The target is a methyl-accepting chemotaxis protein from Schaalia, possibly a single domain of it.

Target sequence: MTDLIINGAALSRARNELSVSAEDLCALQVPDLGEMVLAAAPGSGMEVNYARVRDALMELTREAAARLVETADAIAAFESDMETTDAQIEGHGRGLLQSIGGER

Starting binder sequence: MSEKEREELIKKLQKTGREIEQTDDPMDAVLIFIEGFADEPGLSDVAELVKEILEKIIDKELLPSPVNGSVPRRR

Here is the predicted structure of the unmutated complex.
Amino acid sequence: MTDLIINGAALSRARNELSVSAEDLCALQVPDLGEMVLAAAPGSGMEVNYARVRDALMELTREAAARLVETADAIAAFESDMETTDAQIEGHGRGLLQSIGGER
Amino acid sequence: MSEKEREELIKKLQKTGREIEQTDDPMDAVLIFIEGFADEPGLSDVAELVKEILEKIIDKELLPSPVNGSVPRRR
Repeated sequence: MTDLIINGAALSRARNELSVSAEDLCALQVPDLGEMVLAAAPGSGMEVNYARVRDALMELTREAAARLVETADAIAAFESDMETTDAQIEGHGRGLLQSIGGER
Repeated sequence: MSEKEREELIKKLQKTGREIEQTDDPMDAVLIFIEGFADEPGLSDVAELVKEILEKIIDKELLPSPVNGSVPRRR
């Protein structure tokens, strides 16, 4: 993991870039390779094998998009925790002091 | 296309198709297609398109660094 300076603007930018990348992947048009191979050389008998390449490419695209969405969601959850922590940090001096006293 | 060229293309399609059939890894299936037809007239445009799609998938999956921007640098 690279050494990051964590701040809200950087996290929001990263989350947005991941979401945009996932959308771009979902919008990719994957050609019908089996049909293209059949048109180029009828009689090979391997059209199903090349349709499988299209399926493989679609699977890679789907998996990459899902991973990007999962990472963006994790960042959103962390951003929510940071926002809660920021509010708790301003009350944290009072709350920490209360916890120390209450734990007596 | 000459009949000889057609027969050679069919043989190449059969050979490469068997290689694709033998792999369970989607990445390997895509790479076998790209490498097999990069220089094949009539299919090199398709191989290049598939390569561009794969490169987009790889590029989009690289996490942008808030410090370094979004330049894809590694494989």

All structures and binding effects described here are computed, and only experiments could confirm them.

The first mutant combines P26M, in the binder's second helix, with V67I, in its C-terminal tail, and no change in binding is predicted. Methionine lies against target A56, E59 and L60 just as proline does, while position 67 makes no stable contact either way. The binder also loses its backbone hydrogen bonds to target R52 and the contact of M27 with target L60, at no evident net cost. The starting design remains the parent sequence, the best so far, on which each new mutant is built.

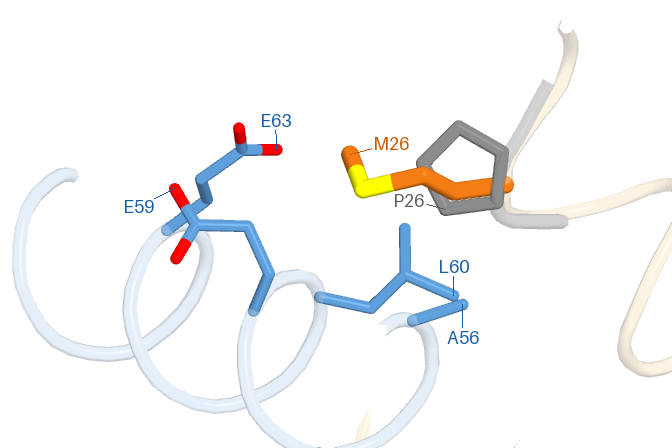
P26M beside target A56, E59, L60 and E63, with the old side chain gray, the new one orange and target residues blue. In every panel, a dashed line is a polar contact in that particular model; the text follows the consensus of the predictions, so the two can differ.

L13F, T23S and L49V together are predicted to be tolerated, without a gain. In the first helix, phenylalanine 13 keeps target V37 and Y50 and exchanges S44 for M36, A40 and A41. Serine 23 preserves the backbone hydrogen bond to target R52, and valine 49 still meets target P31. Neighboring contacts are both made and lost, so packing may simply be redistributed. The parent sequence stays.

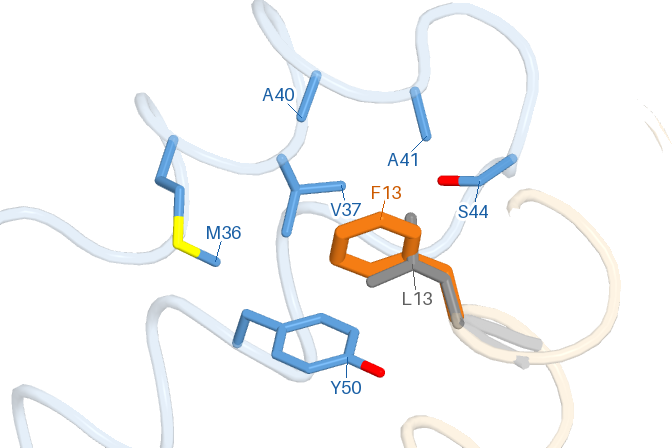
L13F with target M36, V37, A40, A41, S44 and Y50.

I57V, in the third helix, is predicted to improve binding. Valine is one methyl group smaller than isoleucine but touches the same target residues, L25, L60 and T61, and binder L54 now reaches target L57. The smaller side chain may let the helix settle more closely against this largely nonpolar surface. I57V enters the parent sequence.

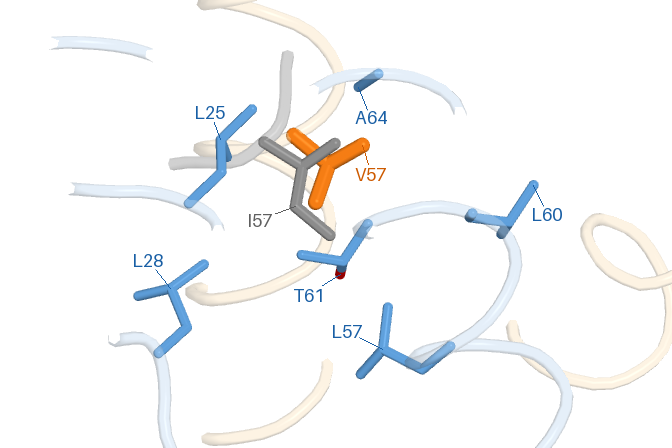
I57V among target L25, L28, L57, L60, T61 and A64.

Combining L13I, A29G and L54P, one in each helix, brings a large predicted loss. The mutant cannot be placed reliably on the target, so its contacts are unknown. In the parent sequence, L13 rests on target V37, S44 and Y50, A29 grazes target V53 and A56, and L54 meets target L57. Proline interrupts a helix's hydrogen bonding, glycine loosens its backbone, and isoleucine brings a branch close to the main chain. Any of these could contribute, and none is kept.

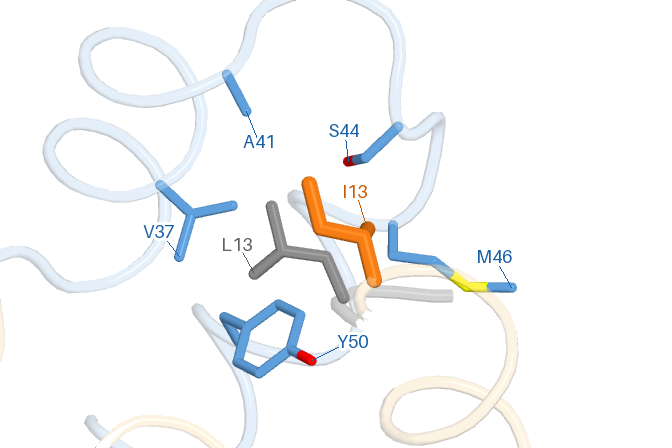
L13I laid onto the earlier design's pose, with target V37, A41, S44, M46 and Y50.

For P26L, the predicted effect is neutral. Leucine retains proline's contacts with target A56 and L60 and extends to E59. As with methionine, a longer nonpolar side chain appears to fit without adding much, and the parent sequence keeps proline.

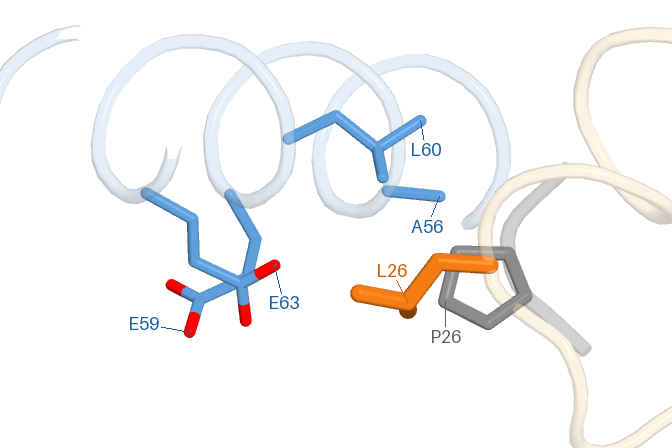
P26L with target A56, E59, L60 and E63.

F37M, in the second helix, is also expected to make little difference. Phenylalanine sits against the ring of target Y50, whereas methionine only brushes it. Binder T16 gains contact with Y50 and I20 with target N49, which may compensate for the looser fit. The mutation is not retained.

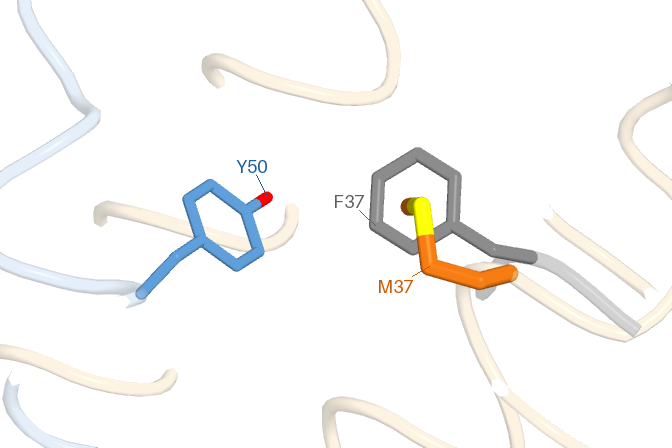
F37M next to target Y50.

E61Q, in the third helix, leaves predicted binding about where it was. Both side chains lie against target A64. The starting design has a salt bridge from E61 to target R67, but the model of this parent sequence does not, which may explain why removing the charge costs so little. Glutamate stays.

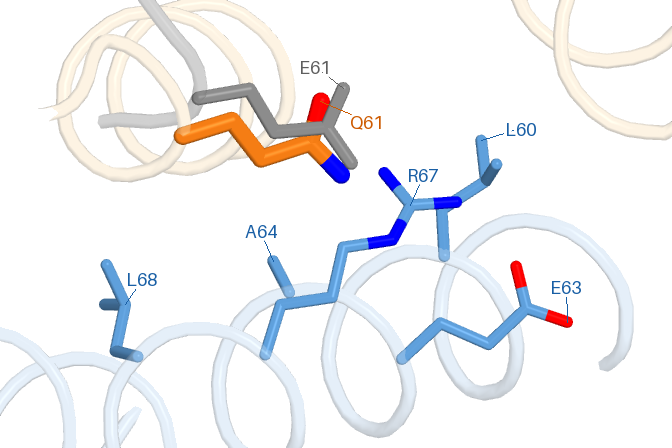
E61Q with target L60, E63, A64, R67 and L68.

L43F, in the loop between the second and third helices, is expected to help. Leucine contacts target A40, and phenylalanine covers V37 as well. Binder V46 also picks up target P31, and I20 picks up target N49. A broad aromatic ring plausibly covers these small nonpolar side chains more fully than leucine can. F43 is carried forward.

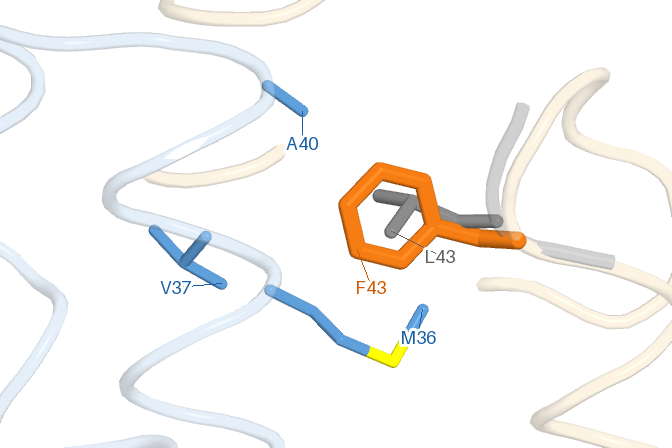
L43F with target M36, V37 and A40.

Pairing P64A, late in the third helix, with V71P, in the tail, gives a predicted gain. Proline 64 has no stable contact, but alanine nestles against target R67 and L68. Alanine favors helices and restores a backbone NH, which could help this segment lie along the target. Position 71 stays free of lasting contacts, although an indirect contribution cannot be excluded. Both mutations join the parent sequence.

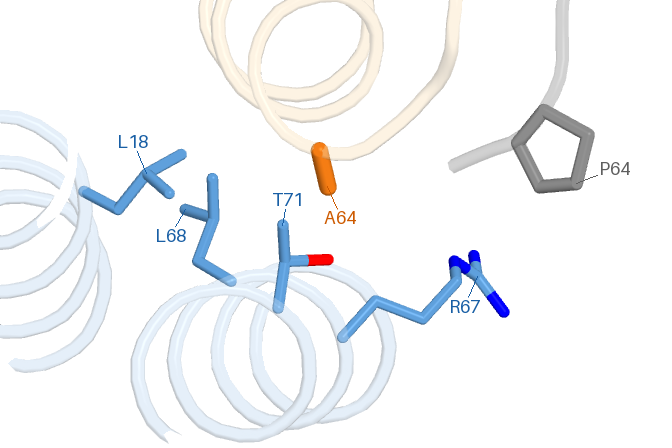
P64A with target L18, R67, L68 and T71, the old binder laid onto the new pose.

K56R and L63M, both in the third helix, have no net predicted effect. Lysine 56 leans on target L28, while arginine only skims L25 and L28. Conversely, methionine 63 makes firmer contact with target E17 and L18 than leucine does. The changes may offset each other, and neither is adopted.

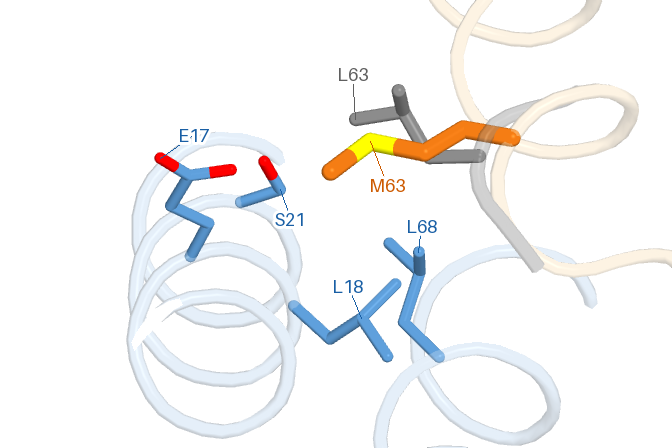
L63M with target E17, L18, S21 and L68.

The tail mutation P72L is predicted to neither help nor hurt. Neither proline nor leucine holds a lasting contact with the target, so the added nonpolar surface appears to go unused. The parent sequence is unchanged.

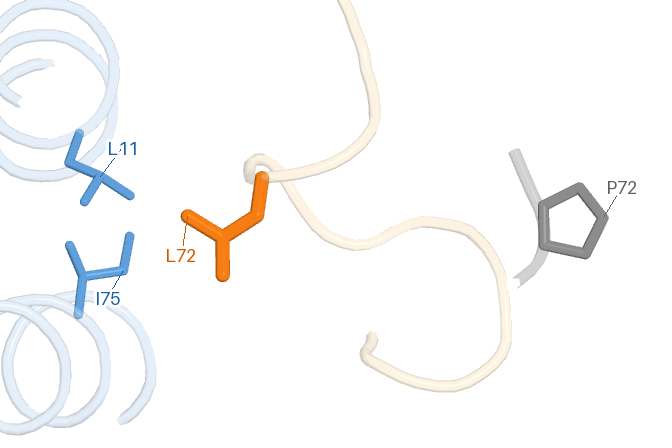
P72L with target L11 and I75, the old binder laid onto the new pose.

P26L returns on the updated parent sequence, and its predicted effect is again neutral. Leucine once more adds target E59 to A56 and L60, while binder F43 loses contact with target V37. Proline remains in place.

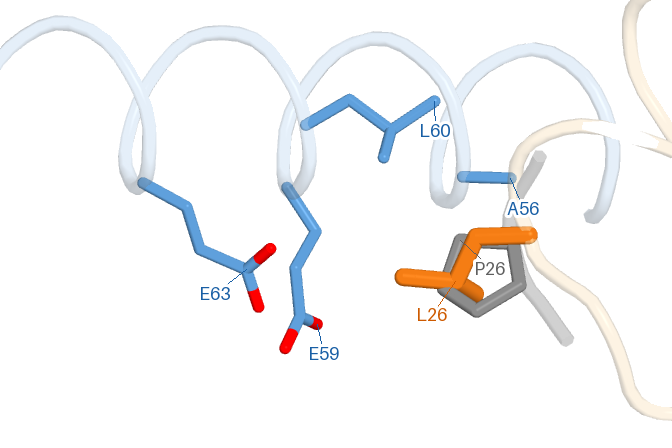
P26L near target A56, E59, L60 and E63.

A29L, in the second helix, is predicted to be tolerated but no better. Leucine makes solid contact with target A56, which alanine only grazes. Binder E21 also forms a hydrogen bond to target N49, and binder D24 a salt bridge to target R52. These additions bring no advantage, for reasons the contacts do not reveal, and A29 stays.

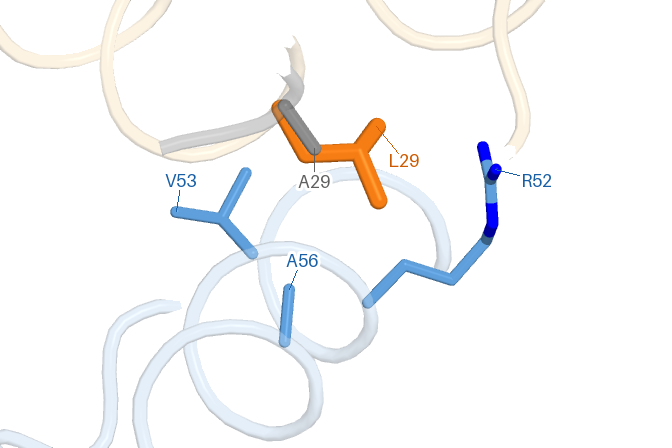
A29L with target R52, V53 and A56.

The combination of R6F, T23N and E61I is predicted to impair binding. Phenylalanine 6, in the first helix, settles on target A41, which arginine scarcely reaches, and asparagine 23 keeps the backbone hydrogen bond to target R52. Isoleucine 61 still touches target A64 but cannot form the salt bridge to R67 that glutamate makes in this parent sequence. That loss is a plausible cause, though an uncertain one, since the mutations come together and E61Q was tolerated earlier. All three are discarded.

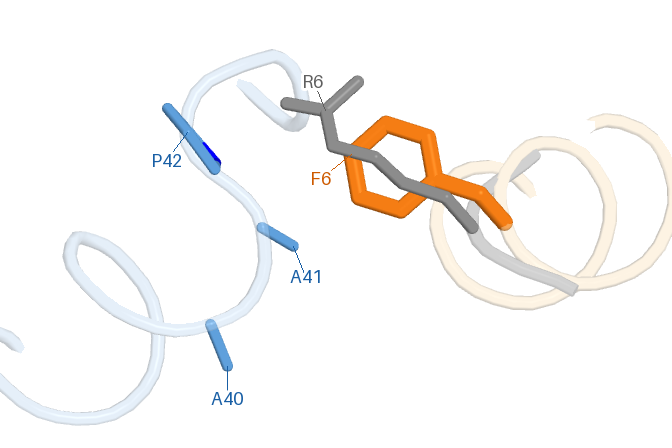
R6F with target A40, A41 and P42.

Together, P26L, E61D and P72L are predicted to be advantageous. Leucine 26 again spans target A56, E59 and L60. The shorter aspartate 61 preserves both the contact with target A64 and the salt bridge to R67, and leucine 72 now finds target F78. Neither leucine helped alone on the same parent sequence, so the benefit may come from aspartate or from the combination; E61D is not tested separately. All three are carried forward.

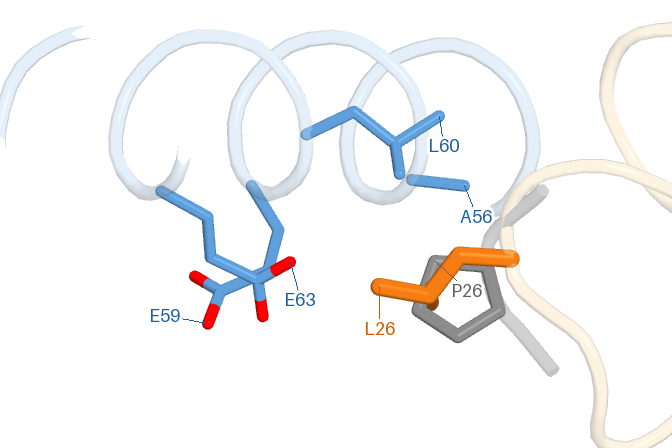
P26L alongside target A56, E59, L60 and E63.

With E8R and K56F, predicted binding is essentially unchanged. Position 8, in the first helix, has no stable target contact with either charge. Phenylalanine 56 extends lysine's contact with target L28 to D24 and L25, yet the wider coverage brings no evident benefit. The parent sequence keeps E8 and K56.

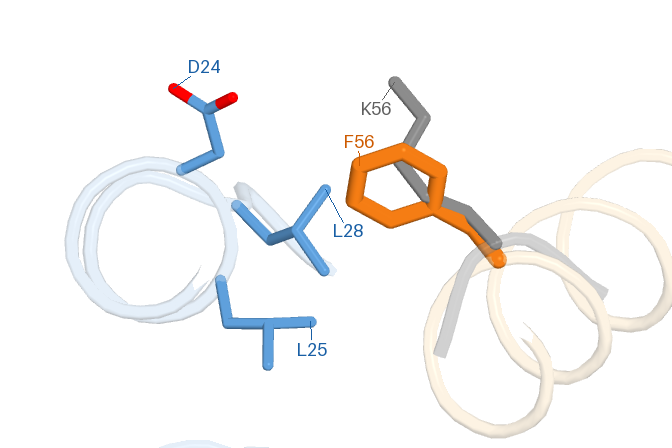
K56F with target D24, L25 and L28.

For T16G with T23Y, the predicted effect is negative. Position 16 only brushes target Y50 before and after, but glycine may destabilize the first helix. In the following loop, tyrosine 23 loses the backbone hydrogen bond to target R52 and hardly touches that residue. Either mutation could be responsible, and neither is kept.

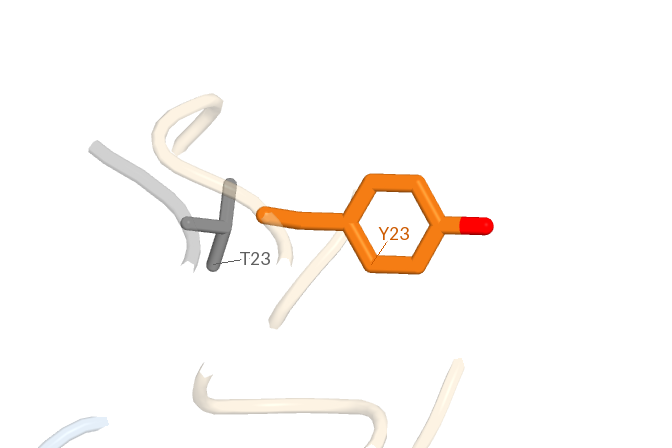
T23Y, with no target residue close enough to be drawn.

The best design overall carries P26L, L43F, I57V, E61D, P64A, V71P and P72L. It is predicted to bind far better than the starting design, with a confidently modelled interface.

Final binder sequence: MSEKEREELIKKLQKTGREIEQTDDLMDAVLIFIEGFADEPGFSDVAELVKEILEKVIDKDLLASPVNGSPLRRR

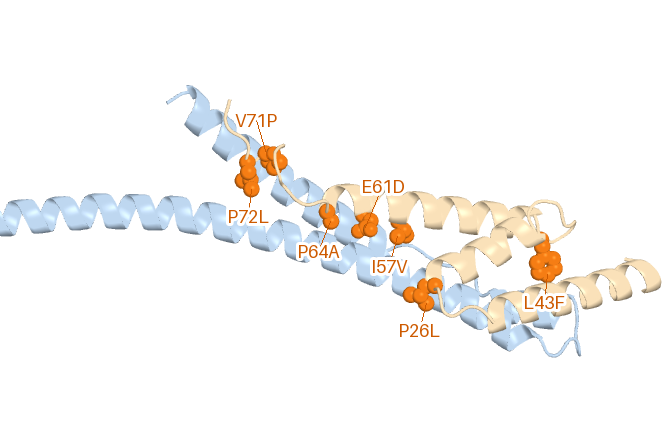
The final complex, with the target pale blue, the binder pale orange and side chains that differ from the start as orange spheres.

The predictions favor a binder that lays nonpolar side chains across this target's helices. Binder L13, I20, F33 and F37 gather around target Y50; V30, I53 and L54 cover target L57; and V46, L49 and V50 meet target P31. The clearest size preferences are for an aromatic ring at binder position 43, beside target A40, and for valine over isoleucine at 57, beside target T61. Alanine at 64, against target R67 and L68, is favored in company with P71.

The favored polar contacts are hydrogen bonds from the first helix and its following loop to target S44, N49, Y50 and R52, largely involving backbone, and an acidic residue at binder position 61 facing target R67. A small hydroxyl-bearing residue suits position 23. Leucines at 26 and 72 accompany a predicted gain only when combined with D61, and extra bulk at 13, 29 or 56 shows no advantage in the mutants tried. The predictions argue against introducing glycine or proline within the helices, placing larger residues at 23, or making 61 nonpolar, although each of these cautions rests on mutants with several mutations.